The target is a bacterial esterase, possibly a single domain of it: MKIWYKGVLCNTGTYRYMGEDKPALYYIYSPDQETMLKAGFVEDHPCLWVKVLTDEEYNEIITILDQMMD

The starting nanobody, numbered sequentially along its chain: QVQLQESGGGLVQAGGSLRLSCAASGRTSDIKISGWFRQAPGKEREFVATILVSNGNTYYTDSVKGRFTISRDNAKNTVYLQMNSLKPDDTAVYYCAALVVYRVSRYSDRLEFYWGQGTQVTVSS

Structure prediction before any mutation:
Amino acid sequence: MKIWYKGVLCNTGTYRYMGEDKPALYYIYSPDQETMLKAGFVEDHPCLWVKVLTDEEYNEIITILDQMMD
Amino acid sequence: QVQLQESGGGLVQAGGSLRLSCAASGRTSDIKISGWFRQAPGKEREFVATILVSNGNTYYTDSVKGRFTISRDNAKNTVYLQMNSLKPDDTAVYYCAALVVYRVSRYSDRLEFYWGQGTQVTVSS
């Protein structure tokens, strides 16, 4: 499911990072690097932009998702 | 679950060519990015080439641009690395990699890289 996060239309997921599953936002294909960097994304692999979420950020995203699905 | 198997490695003289293949099996429809990495003795694994499945766009590390070509046969779920003008510095174990993205709930996906076991490429001078 896609959501708007700090000007980025991105997806939510769990990213397997260094042997651990981390909640994350992600975007595959990256036309605007400045917007992605300002939103806190890192290009983890060419064309894969990821923002690993803290617990606080995850709770914020879950609230947004609940509002979108109502 | 995705399994990747590389083939096509071997010994070749400098200036020669090799074509690596990476056959994917399992839940291959969930692969979004395919790529090749390599690891030379005593060095970290490094990015070589990637292909974006959705549109076929390709990306290369600078040291292989103009010499290596990544491609994908969607019908066979196979990714290729055509390596031309090989140099001794290209000697490494080459790993196929795939980013798999699949839906685990209405709200969330799972992203994971899968790796092959590697194929040795040795370029002699």

All structures here are models, and every effect on binding was computed rather than measured.

## Variant 1: R106F and L111F

Together, these CDR3 substitutions were predicted to strengthen binding, and the variant became the current lead. F111 kept the leucine's backbone hydrogen bonds to target T14 and R16 and its contacts with Y15 and Y26, while also reaching G13, A24 and V50. The larger ring probably covered this largely nonpolar surface more fully. Position 106 moved from target M69 to M1 and may also have contributed.

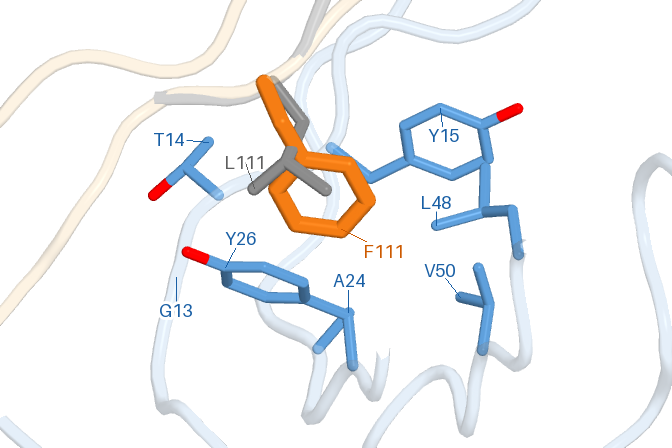
L111F near G13, Y15, A24, Y26 and V50, with the old side chain gray, the new one orange and target residues blue. Each close-up shows one of several predicted models, with close polar atoms joined by dashes; only those that persist from model to model count as bonds in the text.

## Variant 2: S108N and E112M

Predicted binding strengthened with this CDR3 pair, which was carried forward. S108 had only grazed target T12, G13 and T14, whereas the longer asparagine hydrogen-bonded to both the backbone and side chain of T14. M112 lay against target R16, as the glutamate had. The new bonds offered the likelier explanation, although neither substitution was tried alone.

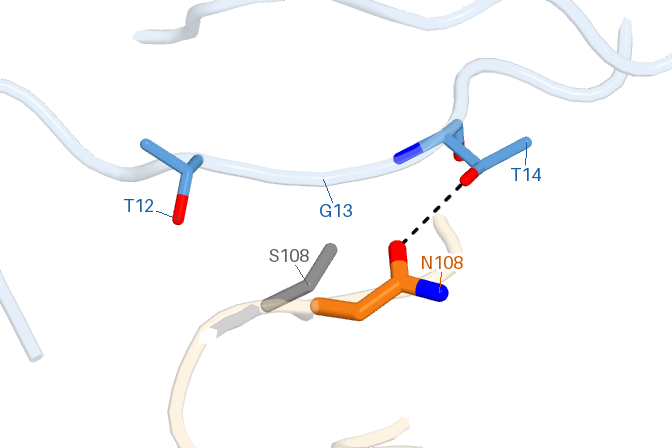
S108N beside target T12, G13 and T14.

## Variant 3: N55S and D109A

These substitutions, in CDR2 and CDR3 respectively, were predicted to weaken binding greatly. No reliable complex emerged, leaving only the old contacts to interpret. N55 had scarcely reached target Y29, but D109 had made backbone hydrogen bonds with T12 and T14 and had both rested against and hydrogen-bonded to Y26. Losing the aspartate was therefore the more plausible cause.

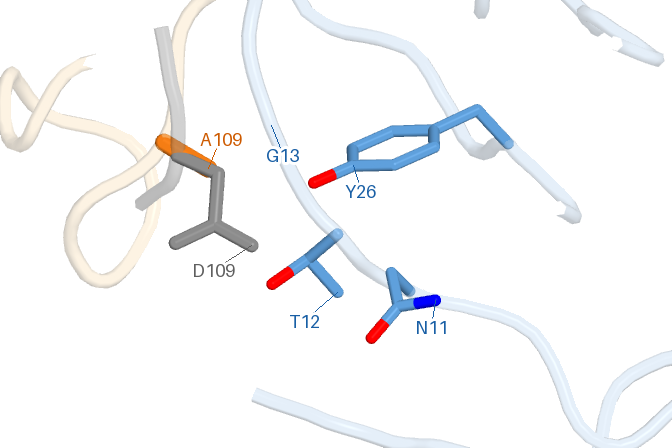
D109A with target N11, T12, G13 and Y26.

## Variant 4: Y107R and R110N

This CDR3 variant was predicted to bind more weakly than the current lead. R107 gained a salt bridge to target D66 and a hydrogen bond to the L65 backbone, but lost the tyrosine's contact with M69. N110 lay against target R16, relieving a close approach of positive charges while giving up the salt bridge to D21. The new polar contacts apparently did not repay the losses.

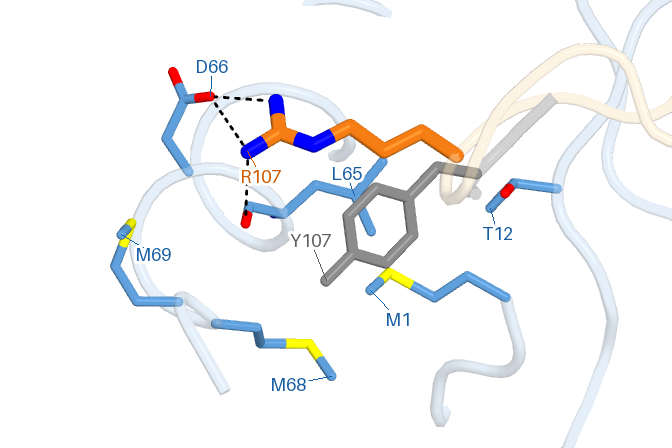
Y107R among target M1, L65, D66 and M69.

## Variant 5: N108D and F113V

A large weakening of binding was predicted for these CDR3 substitutions, and the nanobody could not be placed with confidence. Aspartate lacks the amide donor that N108 may have used at target T14, and valine is much smaller than the ring that had rested against target H45 and L48. Either change could have been responsible.

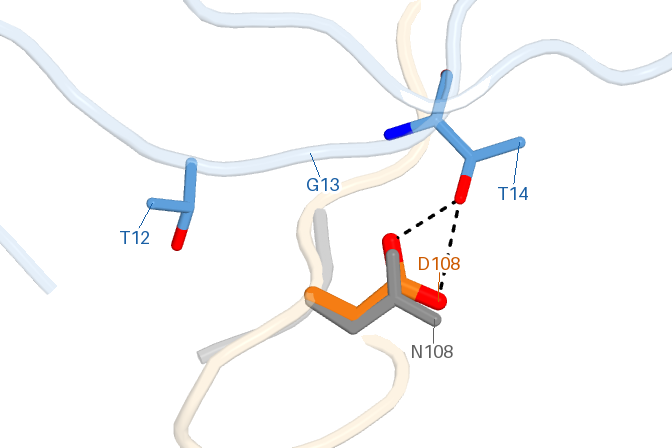
N108D next to target T12, G13 and T14.

## Variant 6: K32V and Y107F

Predicted binding was essentially unchanged, so the current lead was retained. In CDR1, valine touched target I28 as lysine had. In CDR3, F107 kept the contacts with target M1, L65 and M69 and added I3 and M68, suggesting that the tyrosine hydroxyl was dispensable. Any gain may have been offset elsewhere, as binder I33 left I28 and binder N108 lost its bond to the T14 backbone.

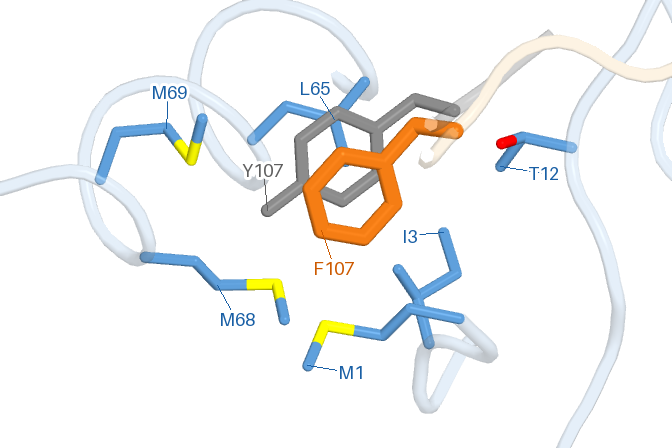
Y107F among target M1, I3, L65, M68 and M69.

## Variant 7: Y59K and D109Y

The pair was predicted to weaken binding severely, and yielded no trustworthy pose. In CDR2, Y59 had hydrogen-bonded to target S30 and leaned on C47, a role that flexible, charged lysine might fill poorly. In CDR3, a bulky tyrosine may not have fitted where D109 sat between the target's T12–T14 strand and Y26.

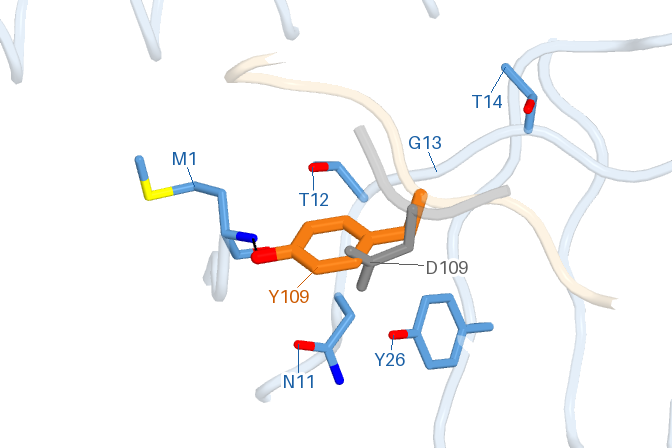
D109Y near target T12, G13, T14 and Y26.

## Variant 8: N55L and R110Y

These substitutions were predicted to strengthen binding, and both entered the current lead. In CDR2, leucine settled against target Y29, which asparagine had only brushed. In CDR3, R110 had paired with target D21 at the cost of lying near the positive R16. Neutral Y110 hydrogen-bonded to both and lay against them and T14, plausibly removing the repulsion while still engaging the charged pair.

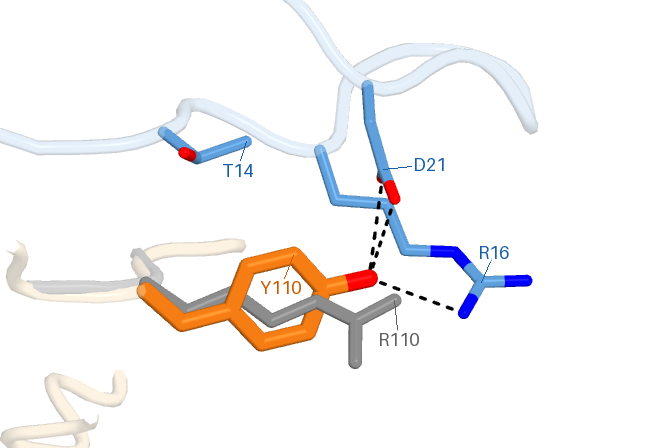
R110Y with target T14, R16 and D21.

## Variant 9: Y110H and F111L

Binding was predicted to weaken sharply with these neighboring CDR3 substitutions. H110 touched only target T14, losing the hydrogen bonds to R16 and D21. L111 preserved the backbone pairing but no longer reached target G13, A24 or V50. Both smaller side chains seemed to leave useful surface uncovered.

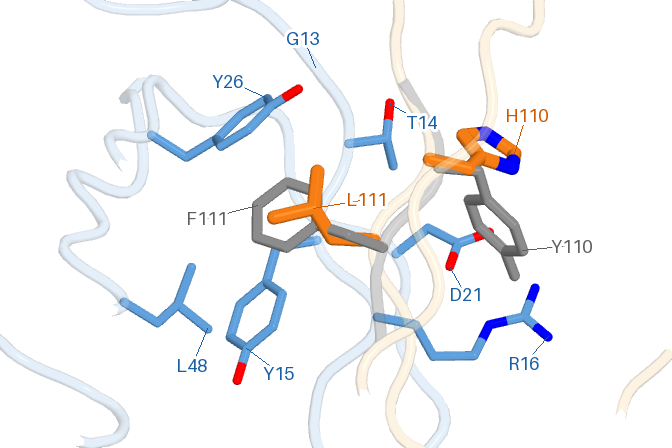
F111L and Y110H near target T14, Y15, R16, D21 and Y26.

## Variant 10: L55N and F111L

Restoring these two starting residues was predicted to weaken binding substantially. In CDR2, N55 again made only glancing contact with target Y29, and in CDR3, L111 again fell short of target G13, A24 and V50. Because Y110 was kept this time, the result supported the value of nonpolar contact at 55, 111 or both.

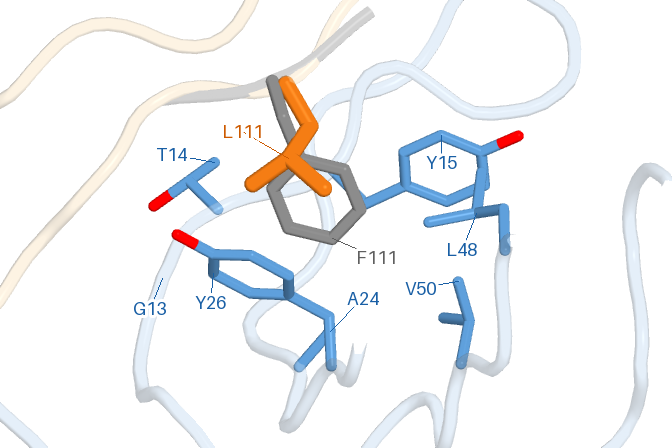
F111L with target G13, Y15, A24, Y26 and V50.

## Variant 11: T50N and D109H

Here the prediction was for much weaker binding. In CDR2, position 50 exchanged its hydrogen bond to target H45 for one to the P46 backbone. In CDR3, H109 still bonded to target T14 and Y26 but lost the backbone pairing with T12, and binder F106 lost a backbone bond to target M1. Histidine may have disturbed the seating of the loop, though T50N could share the blame.

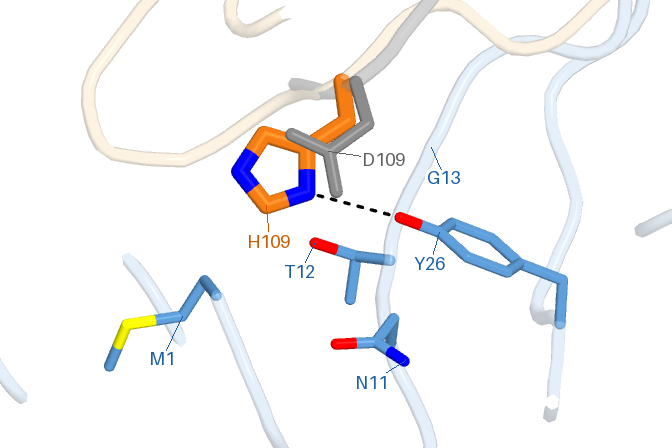
D109H beside target M1, N11, T12 and Y26.

## Variant 12: I33R and V101F

Combining these substitutions was predicted to weaken binding drastically, and the modelled arrangement was too uncertain to interpret. I33 in CDR1 had rested against target I28, while V101 in CDR3 had lightly touched Y26 and I28. Added bulk, or a charge on this nonpolar patch, may have been unwelcome, but the contacts did not establish a cause.

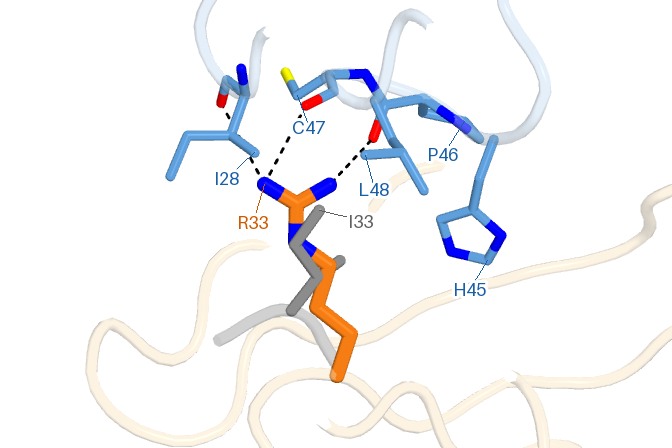
I33R near target I28, H45, C47 and L48.

## Variant 13: N108T and Y110S

Shortening these two CDR3 side chains greatly weakened predicted binding. T108 lost the hydrogen bonds to target T14 and merely skimmed the strand, while S110 no longer reached target R16 or D21. Binder F106 also lost its backbone bond to target M1. Both replacements carried hydroxyls, so reach seemed to matter beyond polarity alone.

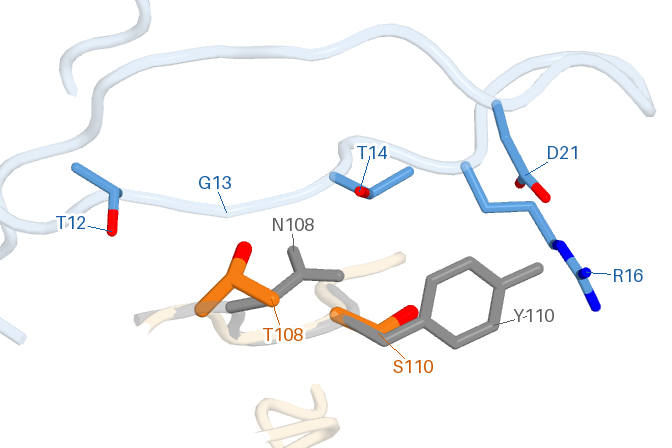
N108T and Y110S along target T12, G13, T14, R16 and D21.

## Variant 14: D109Q and Y110E

This CDR3 pair was predicted to bind far more weakly, with no dependable model of the complex. Glutamine lengthened and neutralized the side chain that had sat by target Y26. Glutamate might have suited target R16, but it removed the ring and could have been repelled by D21.

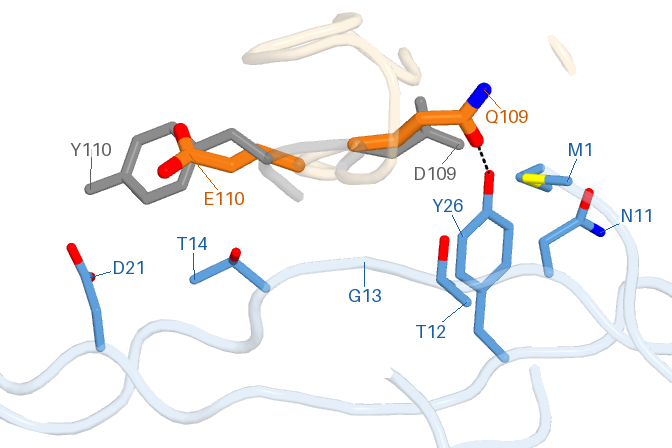
D109Q and Y110E near target T12, T14, D21 and Y26.

## Variant 15: Y110F and F111N

Predicted binding weakened steeply with these CDR3 substitutions, and the binding mode was left unresolved. Phenylalanine lacks the hydroxyl with which Y110 presumably bonded to target R16 and D21. Asparagine put a small polar group where F111 had covered target Y15, A24, Y26 and V50. Their effects could not be separated.

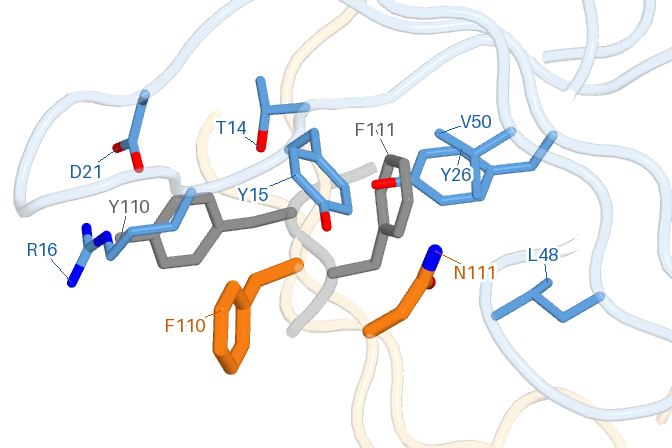
F111N and Y110F with target Y15, R16, D21, Y26 and V50.

## Variant 16: Y107V and F113L

Replacing these CDR3 aromatics was predicted to weaken binding. V107 kept target M1 and M69 but lost L65, and L113 kept H45 but lost L48. Binder F47 and T50 also let go of target H45, and binder L55 left Y29. Despite some new contacts nearby, the smaller side chains appeared to loosen the fit.

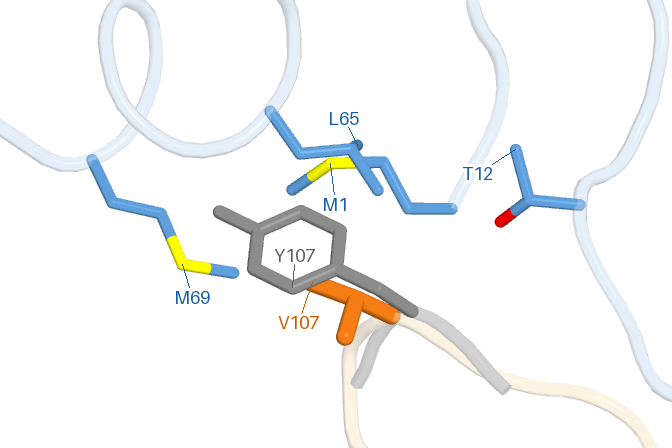
Y107V among target M1, T12, L65 and M69.

## What the target wants from a binder

Variant 8 was the best design overall. It carried N55L, R106F, S108N, R110Y, L111F and E112M, had a confidently modelled interface, and was predicted to bind far more strongly than the starting nanobody.

Its sequence: QVQLQESGGGLVQAGGSLRLSCAASGRTSDIKISGWFRQAPGKEREFVATILVSLGNTYYTDSVKGRFTISRDNAKNTVYLQMNSLKPDDTAVYYCAALVVYRVSFYNDYFMFYWGQGTQVTVSS

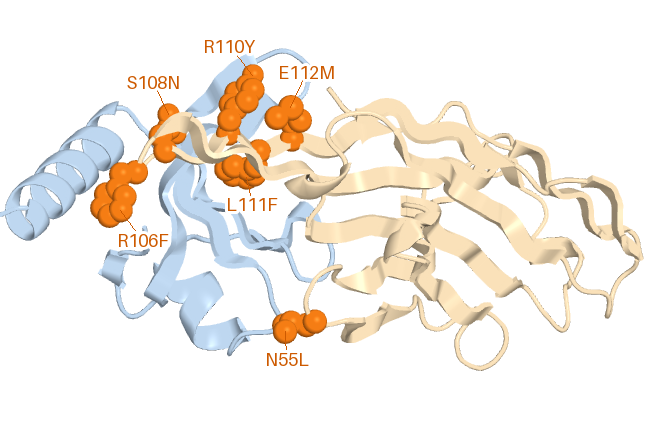
The final complex, with the target pale blue, the nanobody pale orange and side chains that differ from the start as orange spheres.

The predictions favored a CDR3 whose backbone paired with the target's T12–R16 strand through positions 109 and 111. Around that pairing they favored asparagine at 108 to bond with target T14, aspartate at 109 beside Y26, tyrosine at 110 to bridge R16 and D21, and phenylalanine at 111 over Y15, A24, Y26 and V50.

On the flanks, they favored an aromatic at 107 against target M1, L65 and M69, phenylalanine at 113 against H45 and L48, and leucine at 55 against Y29. Binder F37, F47 and T50 held target H45 in the final model.

The changes to avoid were replacing D109, shrinking the aromatic side chains, and putting charged or polar groups on the nonpolar patches. Because substitutions always came in pairs, these preferences remain inferences about individual positions.